# Interface variants of a minibinder against Thermoplasma TVG0468499

The target is the TVG0468499 protein from Thermoplasma.

Target sequence: MAEYKCYVCEKPVKTGEKFTFTKKGSVHYDCFIADKRNKLGEEKLENLRVLSILLDSNLQNLVNVLGVPADSPELAEIKRQNIQSIEKMAGDITRKIEEL

Starting binder sequence: MTREELLNLTPEEWDRLAERHPGDAGIDVNDLMPLAPELALREGADLFLEFVGRVAYHRARRELSAETAAHMARQAVIGANYIIRDARNEAQ

Folding the sequences together gives this model.
């Protein structure tokens, strides 16, 4: 069967793409925001706009850091710690968007 | 293992965990994520999170480095954990 599949567009989630996980499974960043925007009332659209910018920035940082070569044990540990911090923040923002 | 332990596994530890559970390679993470709200009302949430992580890791590791696969597994676990916690809060 296919690897991770976006539950909105049904296309694969690939390495280097911005993505997250929700109750419905894996989803591309753009698909997640567009789907949420279509379901929200006017009064919550500003909240979505702000949170989506924060998630986008966070996920782009994650893609960038994952691509950094780290050839020594010290640099690899620093990279690992940064990735973990970014992953937690992405999860927090995703949850906040879901709660809108 | 606990959620905190699971989220702190190194890529080498993920490889060892996956080797102990080769049957997980046949399972789709998207079939598991919808179950997370239901499991918030039951015992075994930590075991479910570990299962999500293992399935996600197996799927990613087939084509990706251990480092990248561990990242994708952690993303799935983080997502499932928040879903479970939200479901538990609503039940309270």
């Amino acid at each position: 069967m296919a690897e991770y599949k976006c539950y909105v567009c049904e296309k694969p989630v690939k390495t280097g793409e911005k993505f997250t996980f929700t109750k419905k499974g894996s989803v591309h960043y753009d698909c997640f925001i567009a789907d949420k925007r279509n379901k929200l009332g006017e009064e919550k659209l500003e909240n979505l706009r702000v949170l989506s910018i924060l998630l986008d920035s966070n996920l782009q940082n994650l893609v960038n850091v994952l691509g950094v070569p780290a050839d020594s044990p010290e640099l690899a540990e620093i990279k690992r710690q940064n990735i973990q911090s970014i992953e937690k923040m992405a999860g927090d923002i995703t949850r906040k968007i879901e709660e809108l | 293992m606990t959620r905190e332990e699971l989220l702190n596994l190194t890529p080498e530890e993920w490889d060892r965990l996956a080797e102990r559970h080769p049957g997980d390679a046949g399972i789709d993470v998207n079939d598991l994520m919808p179950l997370a709200p239901e499991l918030a009302l039951r015992e075994g949430a930590d075991l479910f999170l570990e299962f999500v992580g293992r399935v996600a890791y197996h799927r990613a590791r087939r084509e990706l480095s251990a480092e990248t696969a561990a990242h994708m597994a952690r993303q799935a676990v983080i997502g499932a954990n928040y879903i479970i916690r939200d479901a538990r809060n609503e039940a309270q």

All structures and binding outcomes described here are computational predictions, not measurements.

(1) The first design carries H71S, in binder helix 5, and the modelled interaction becomes much stronger. His71 lies against target Leu62, Leu66 and Glu87, hydrogen bonding to the last. Serine keeps that bond and the Leu66 contact with far less bulk, which suggests that histidine crowds the site. This design becomes the incumbent, on which further swaps are made.

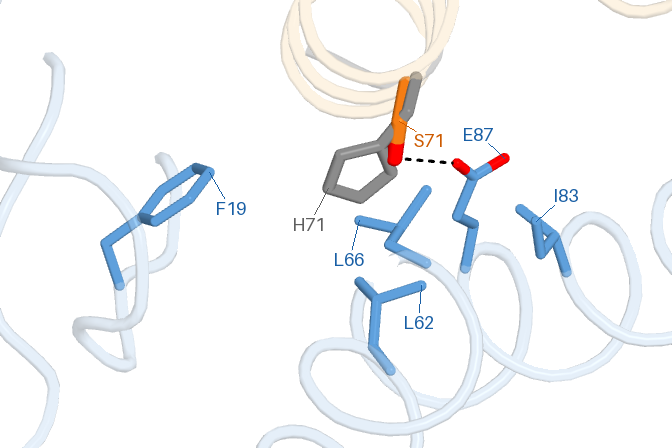
H71S near target Leu62, Leu66 and Glu87, with the old side chain gray, the new one orange and target residues blue. Each close-up shows one of several predicted models, with close polar atoms joined by dashes; the text follows the consensus of the predictions, so the two can differ.

(2) Pairing R74Y with A76S in helix 5 gives a far inferior design by the score. In the incumbent, Arg74 forms a salt bridge with target Glu87 and Ala76 rests on target Phe21. The variant cannot be placed reliably, so the lost charge and the hydroxyl introduced at a nonpolar contact both remain possible causes.

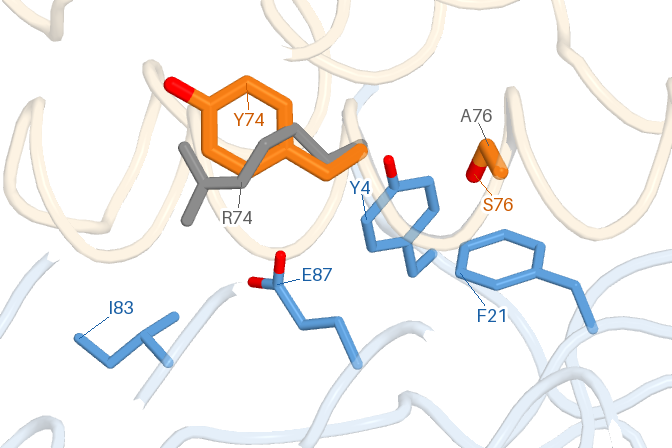
R74Y and A76S overlaid on the earlier pose, with target Phe21 and Glu87.

(3) With Y57Q, in helix 4, the modelled interaction weakens. Binder Tyr57 only grazes target Tyr4, and glutamine finds no lasting partner. Elsewhere, contacts form with target Val13, Lys14 and Thr15, while hydrogen bonds to target Gln84 and a contact with Asp92 disappear. The cost may therefore come from a shift in how the binder sits.

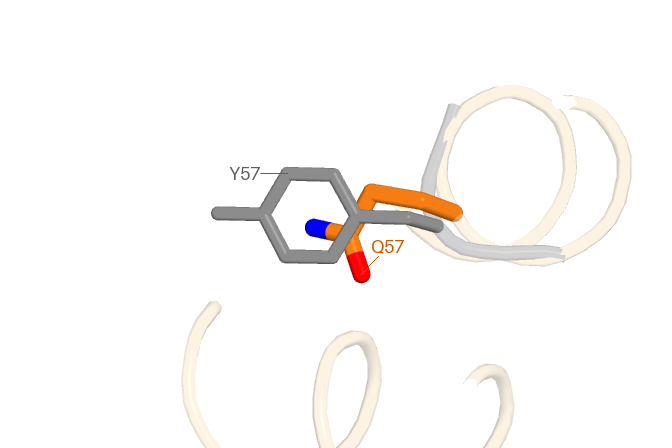
Y57Q, with no target residue near enough to be drawn.

(4) The design combining E67K and Y82H, both in helix 5, is inferior by the score. Binder Glu67 pairs with target Lys79, whereas lysine puts two positive charges together. His82 retains the tyrosine's contacts with target Gly91, Asp92 and Arg95 and adds a hydrogen bond to Asp92. Repulsion is a plausible cause, although the two swaps are not separated.

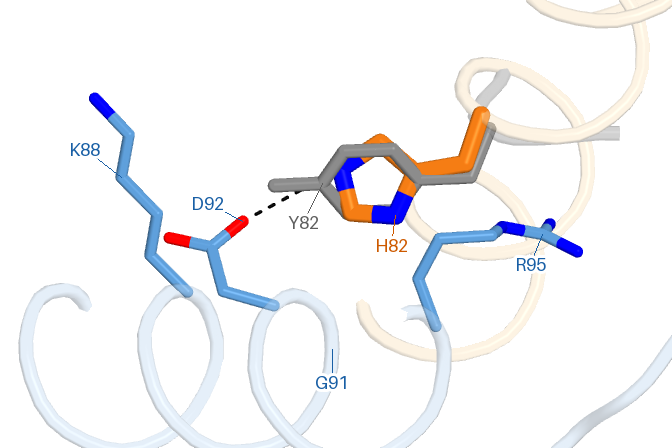
Y82H beside target Lys88, Gly91, Asp92 and Arg95.

(5) A56D makes the modelled interaction much weaker. Binder Ala56, in helix 4, touches target Tyr4 and hydrogen bonds to it through its own backbone. No dependable arrangement emerges with aspartate, probably because a larger, charged group is hard to accommodate so close to the aromatic ring.

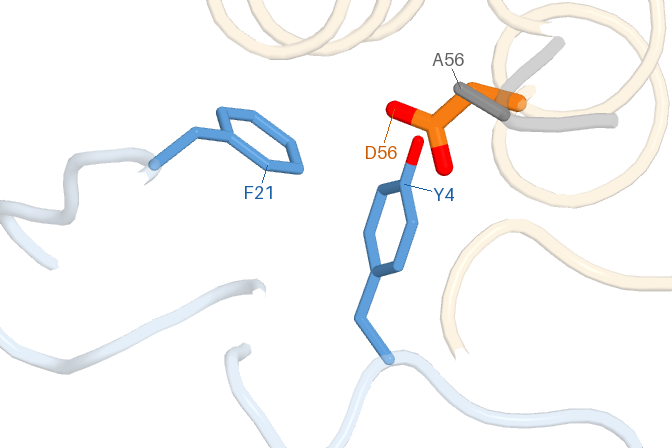
A56D superimposed on the earlier pose, beside target Tyr4 and Phe21.

(6) S71Y is far inferior by the score. The incumbent's serine touches target Leu66 and hydrogen bonds to Glu87, while the tyrosine variant has no well-defined binding position. As with histidine, a ring seems too bulky here.

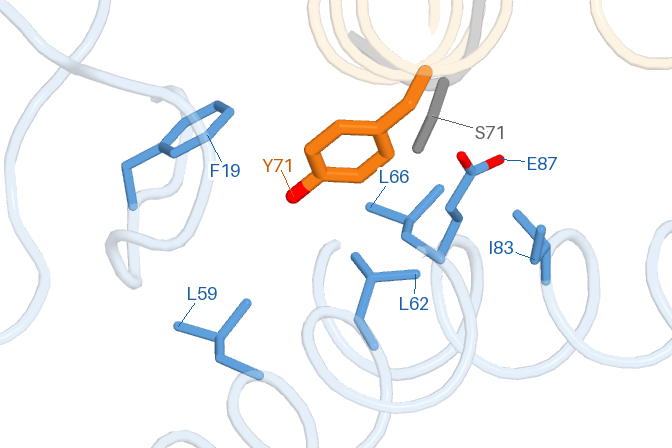
S71Y among target Phe19, Leu62, Leu66 and Glu87.

(7) The modelled interaction weakens sharply with S71R. Arginine could in principle pair with target Glu87, the serine's hydrogen-bond partner, yet no trustworthy complex is predicted. Size appears to matter more than complementary charge at this position.

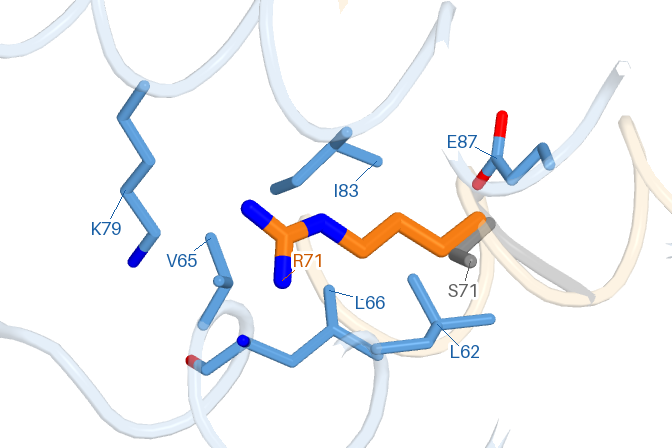
S71R placed on the earlier pose, with target Leu66, Lys79, Ile83 and Glu87.

(8) Together, S71H and Q75T yield a greatly inferior design by the score. The first swap restores the starting histidine, already disfavored relative to serine. The second shortens binder Gln75, which reaches from helix 5 to target Phe19, Phe21 and Glu87. Threonine may fail to span that surface, but the variant's placement is too uncertain to show this.

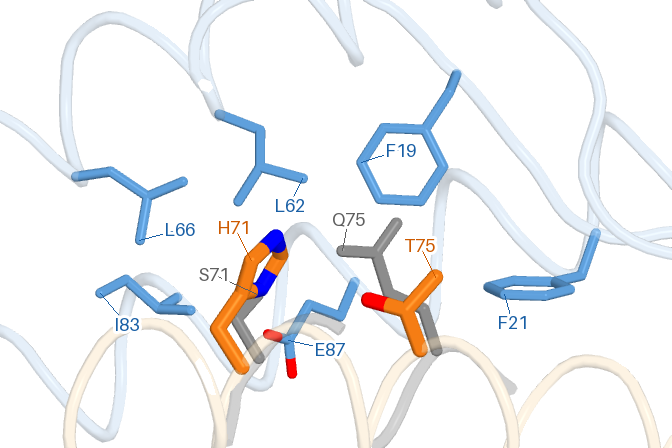
S71H and Q75T with target Phe19, Phe21, Leu66 and Glu87.

(9) A60I, in helix 4, leaves the modelled interaction far weaker. Binder Ala60 sits against target Tyr4, and with isoleucine the prediction settles on no clear binding mode. A branched side chain probably needs more room than the ring leaves.

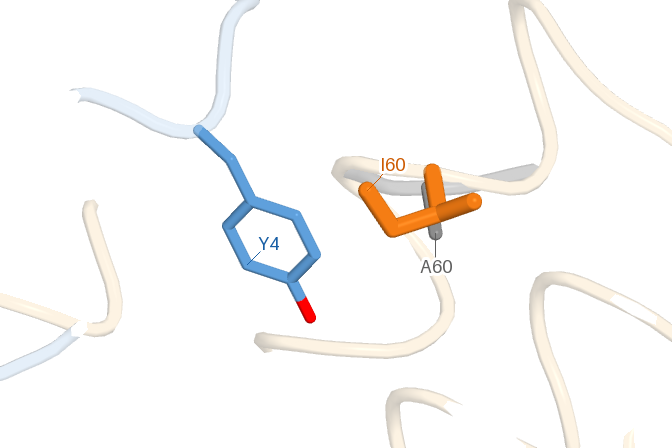
A60I overlaid on the earlier pose, next to target Tyr4.

(10) N89E leaves the modelled interaction essentially unchanged. Binder Asn89, late in helix 5, has no consistent target contact, and glutamate only brushes target Arg95. The charges are complementary, but apparently meet too loosely to matter. The incumbent still carries H71S alone.

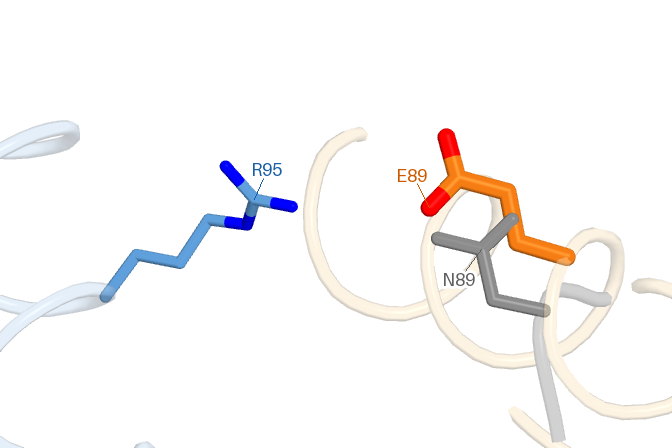
N89E and target Arg95.

(11) A design with both A56M and M72L proves far inferior by the score. In the incumbent, Ala56 and Met72 both touch target Tyr4, and Met72, from helix 5, also meets target Phe19. No reliable geometry is obtained for the variant. Extra length at position 56, branching at 72, or both could disturb the fit against these rings.

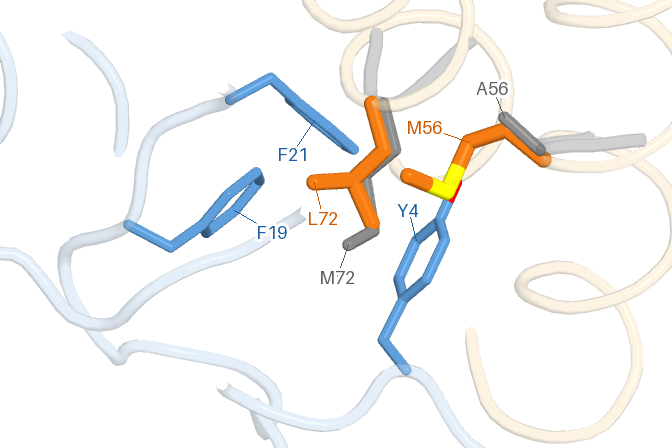
A56M and M72L superimposed on the earlier pose, with target Tyr4, Phe19 and Phe21.

(12) With R59Q in helix 4 and L64H in the following loop, the modelled interaction gets much stronger. Binder Arg59 only skims target Glu3 and Tyr4, whereas glutamine lies against Ala2, Glu3 and Tyr4 and hydrogen bonds to the Glu3 backbone. Binder His64 keeps the leucine's contact with target Thr15, adds a hydrogen bond to it and reaches Lys14. Elsewhere, the backbone of binder Met72 gains a bond to target Tyr4, and binder Gln75 loses touch with target Glu87. Both new side chains seem suited to these polar target loops, though their contributions cannot be separated. Both pass into the new incumbent.

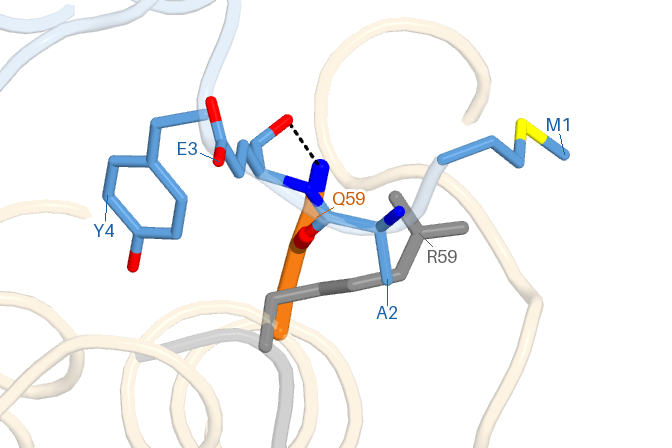
R59Q alongside target Met1, Ala2, Glu3 and Tyr4.

(13) N30R, in helix 3, is about level with the incumbent by the score. Binder Asn30 touches target Gly25 and hydrogen bonds to the backbones of Lys5 and Ser26 and to the Ser26 side chain. Arginine exchanges this network for a salt bridge with target Glu10, while other contacts rearrange. Gains and losses appear to cancel, and Asn30 stays.

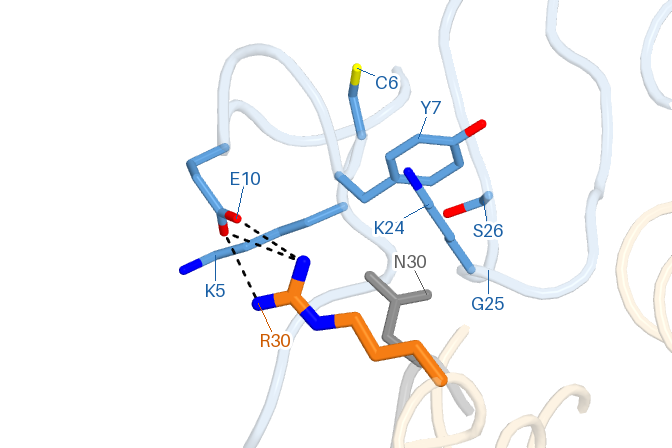
N30R near target Lys5, Glu10, Gly25 and Ser26.

(14) Introducing Q75Y with A76I greatly weakens the modelled interaction. Binder Gln75 contacts target Phe19 and Phe21; tyrosine keeps Phe19, leaves Phe21, hydrogen bonds to Thr20 and reaches Leu59, Glu87 and Ala90. Binder Ile76 adds target Tyr4 to the alanine's Phe21 contact. However, binder Gln59 no longer rests on target Glu3, and binder Met72 loses its bond to Tyr4. The added bulk may win local contacts at the expense of the wider fit.

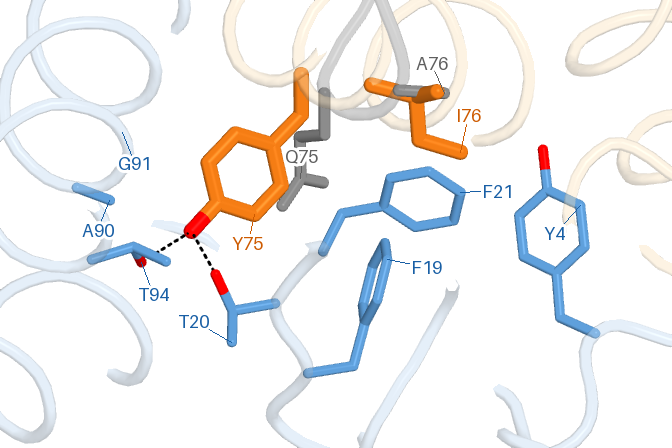
Q75Y and A76I with target Tyr4, Phe19, Thr20, Phe21 and Ala90.

(15) R85E, in helix 5, is superior by the score. Binder Arg85 has no stable partner on the target, but glutamate forms a salt bridge with target Arg95, which also pairs with binder Asp86. The better charge match probably explains the gain, even though the backbone bond from binder Met72 to target Tyr4 is lost. This design becomes the incumbent.

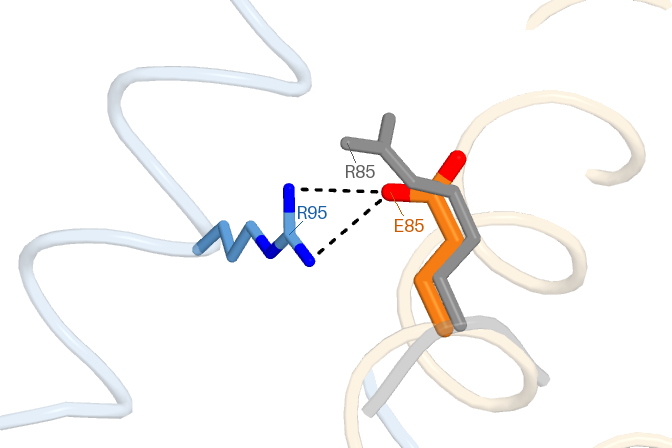
R85E and target Arg95.

(16) The modelled interaction is much weaker after A56F. Phenylalanine preserves the alanine's backbone hydrogen bond to target Tyr4 and presses against Tyr4 and Phe21. Binder Val29, however, loses contact with both rings, and binder Asn30 with target Gly25. The new ring seems to displace helix 3, consistent with a position that has little room beyond alanine.

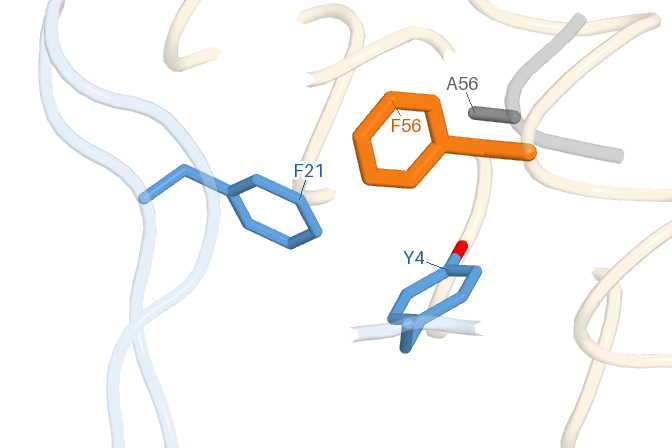
A56F beside target Tyr4 and Phe21.

(17) M72F produces an inferior design by the score. Phenylalanine keeps the methionine's contacts with target Tyr4 and Phe19 and adds Val13, while binder His64 and Gln75 also gain contacts. Yet binder Ala56 loses its hydrogen bond to Tyr4, and binder Glu63 its contact with target Glu3. Flexible methionine may fit this space better than a rigid ring.

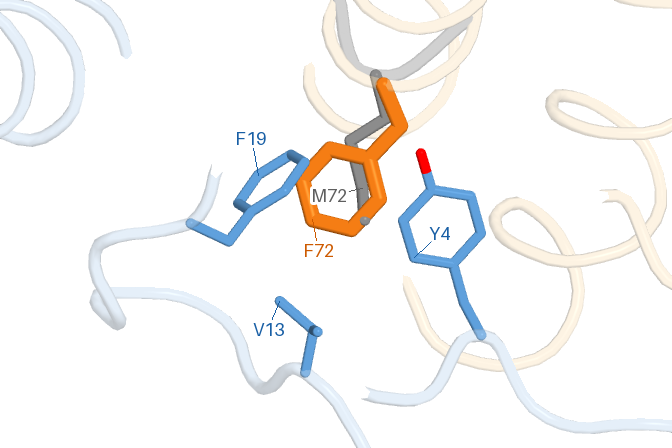
M72F among target Tyr4, Val13 and Phe19.

The best design overall is design 15, which carries R59Q, L64H, H71S and R85E. It is far superior to the start by the score, and its interface is predicted with confidence.

Final binder sequence: MTREELLNLTPEEWDRLAERHPGDAGIDVNDLMPLAPELALREGADLFLEFVGRVAYHQARREHSAETAASMARQAVIGANYIIEDARNEAQ

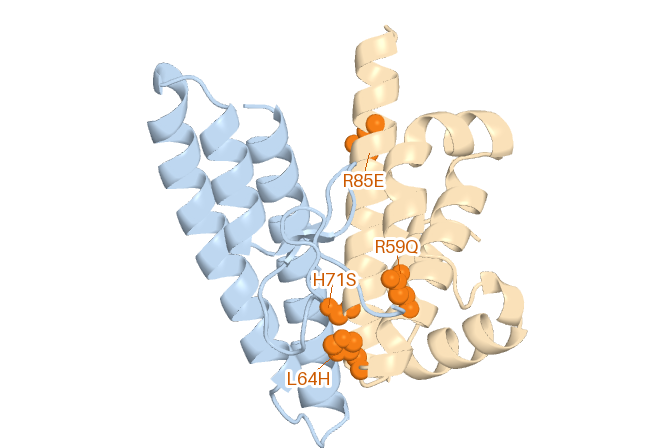
The final complex, with the target pale blue, the binder pale orange and side chains that differ from the start as orange spheres.

The predictions favor a binder that fits closely around target Tyr4, Phe19 and Phe21, using alanines at binder positions 56, 60 and 76 together with Val29, Met33, Met72 and Gln75. The evidence for positions 75 and 76 comes only from paired swaps. Binder position 71 is best served by a small polar side chain that can hydrogen bond to target Glu87.

Around this center, the favored design offers hydrogen bonds from Gln59 and His64, tested only together, to target Glu3 and Thr15, while position 30 accepts asparagine or arginine. Along helix 5 it matches the target's charges: binder Glu67 faces target Lys79, binder Arg74 faces target Glu87, and binder Glu85 and Asp86 face target Arg95. The predictions argue against enlarging binder positions 56, 60 or 71, placing phenylalanine at 72, replacing Tyr57 with glutamine and, more tentatively, breaking the salt bridges. Near the target's aromatic rings, extra bulk repeatedly weakens the modelled interaction, even when it adds contacts.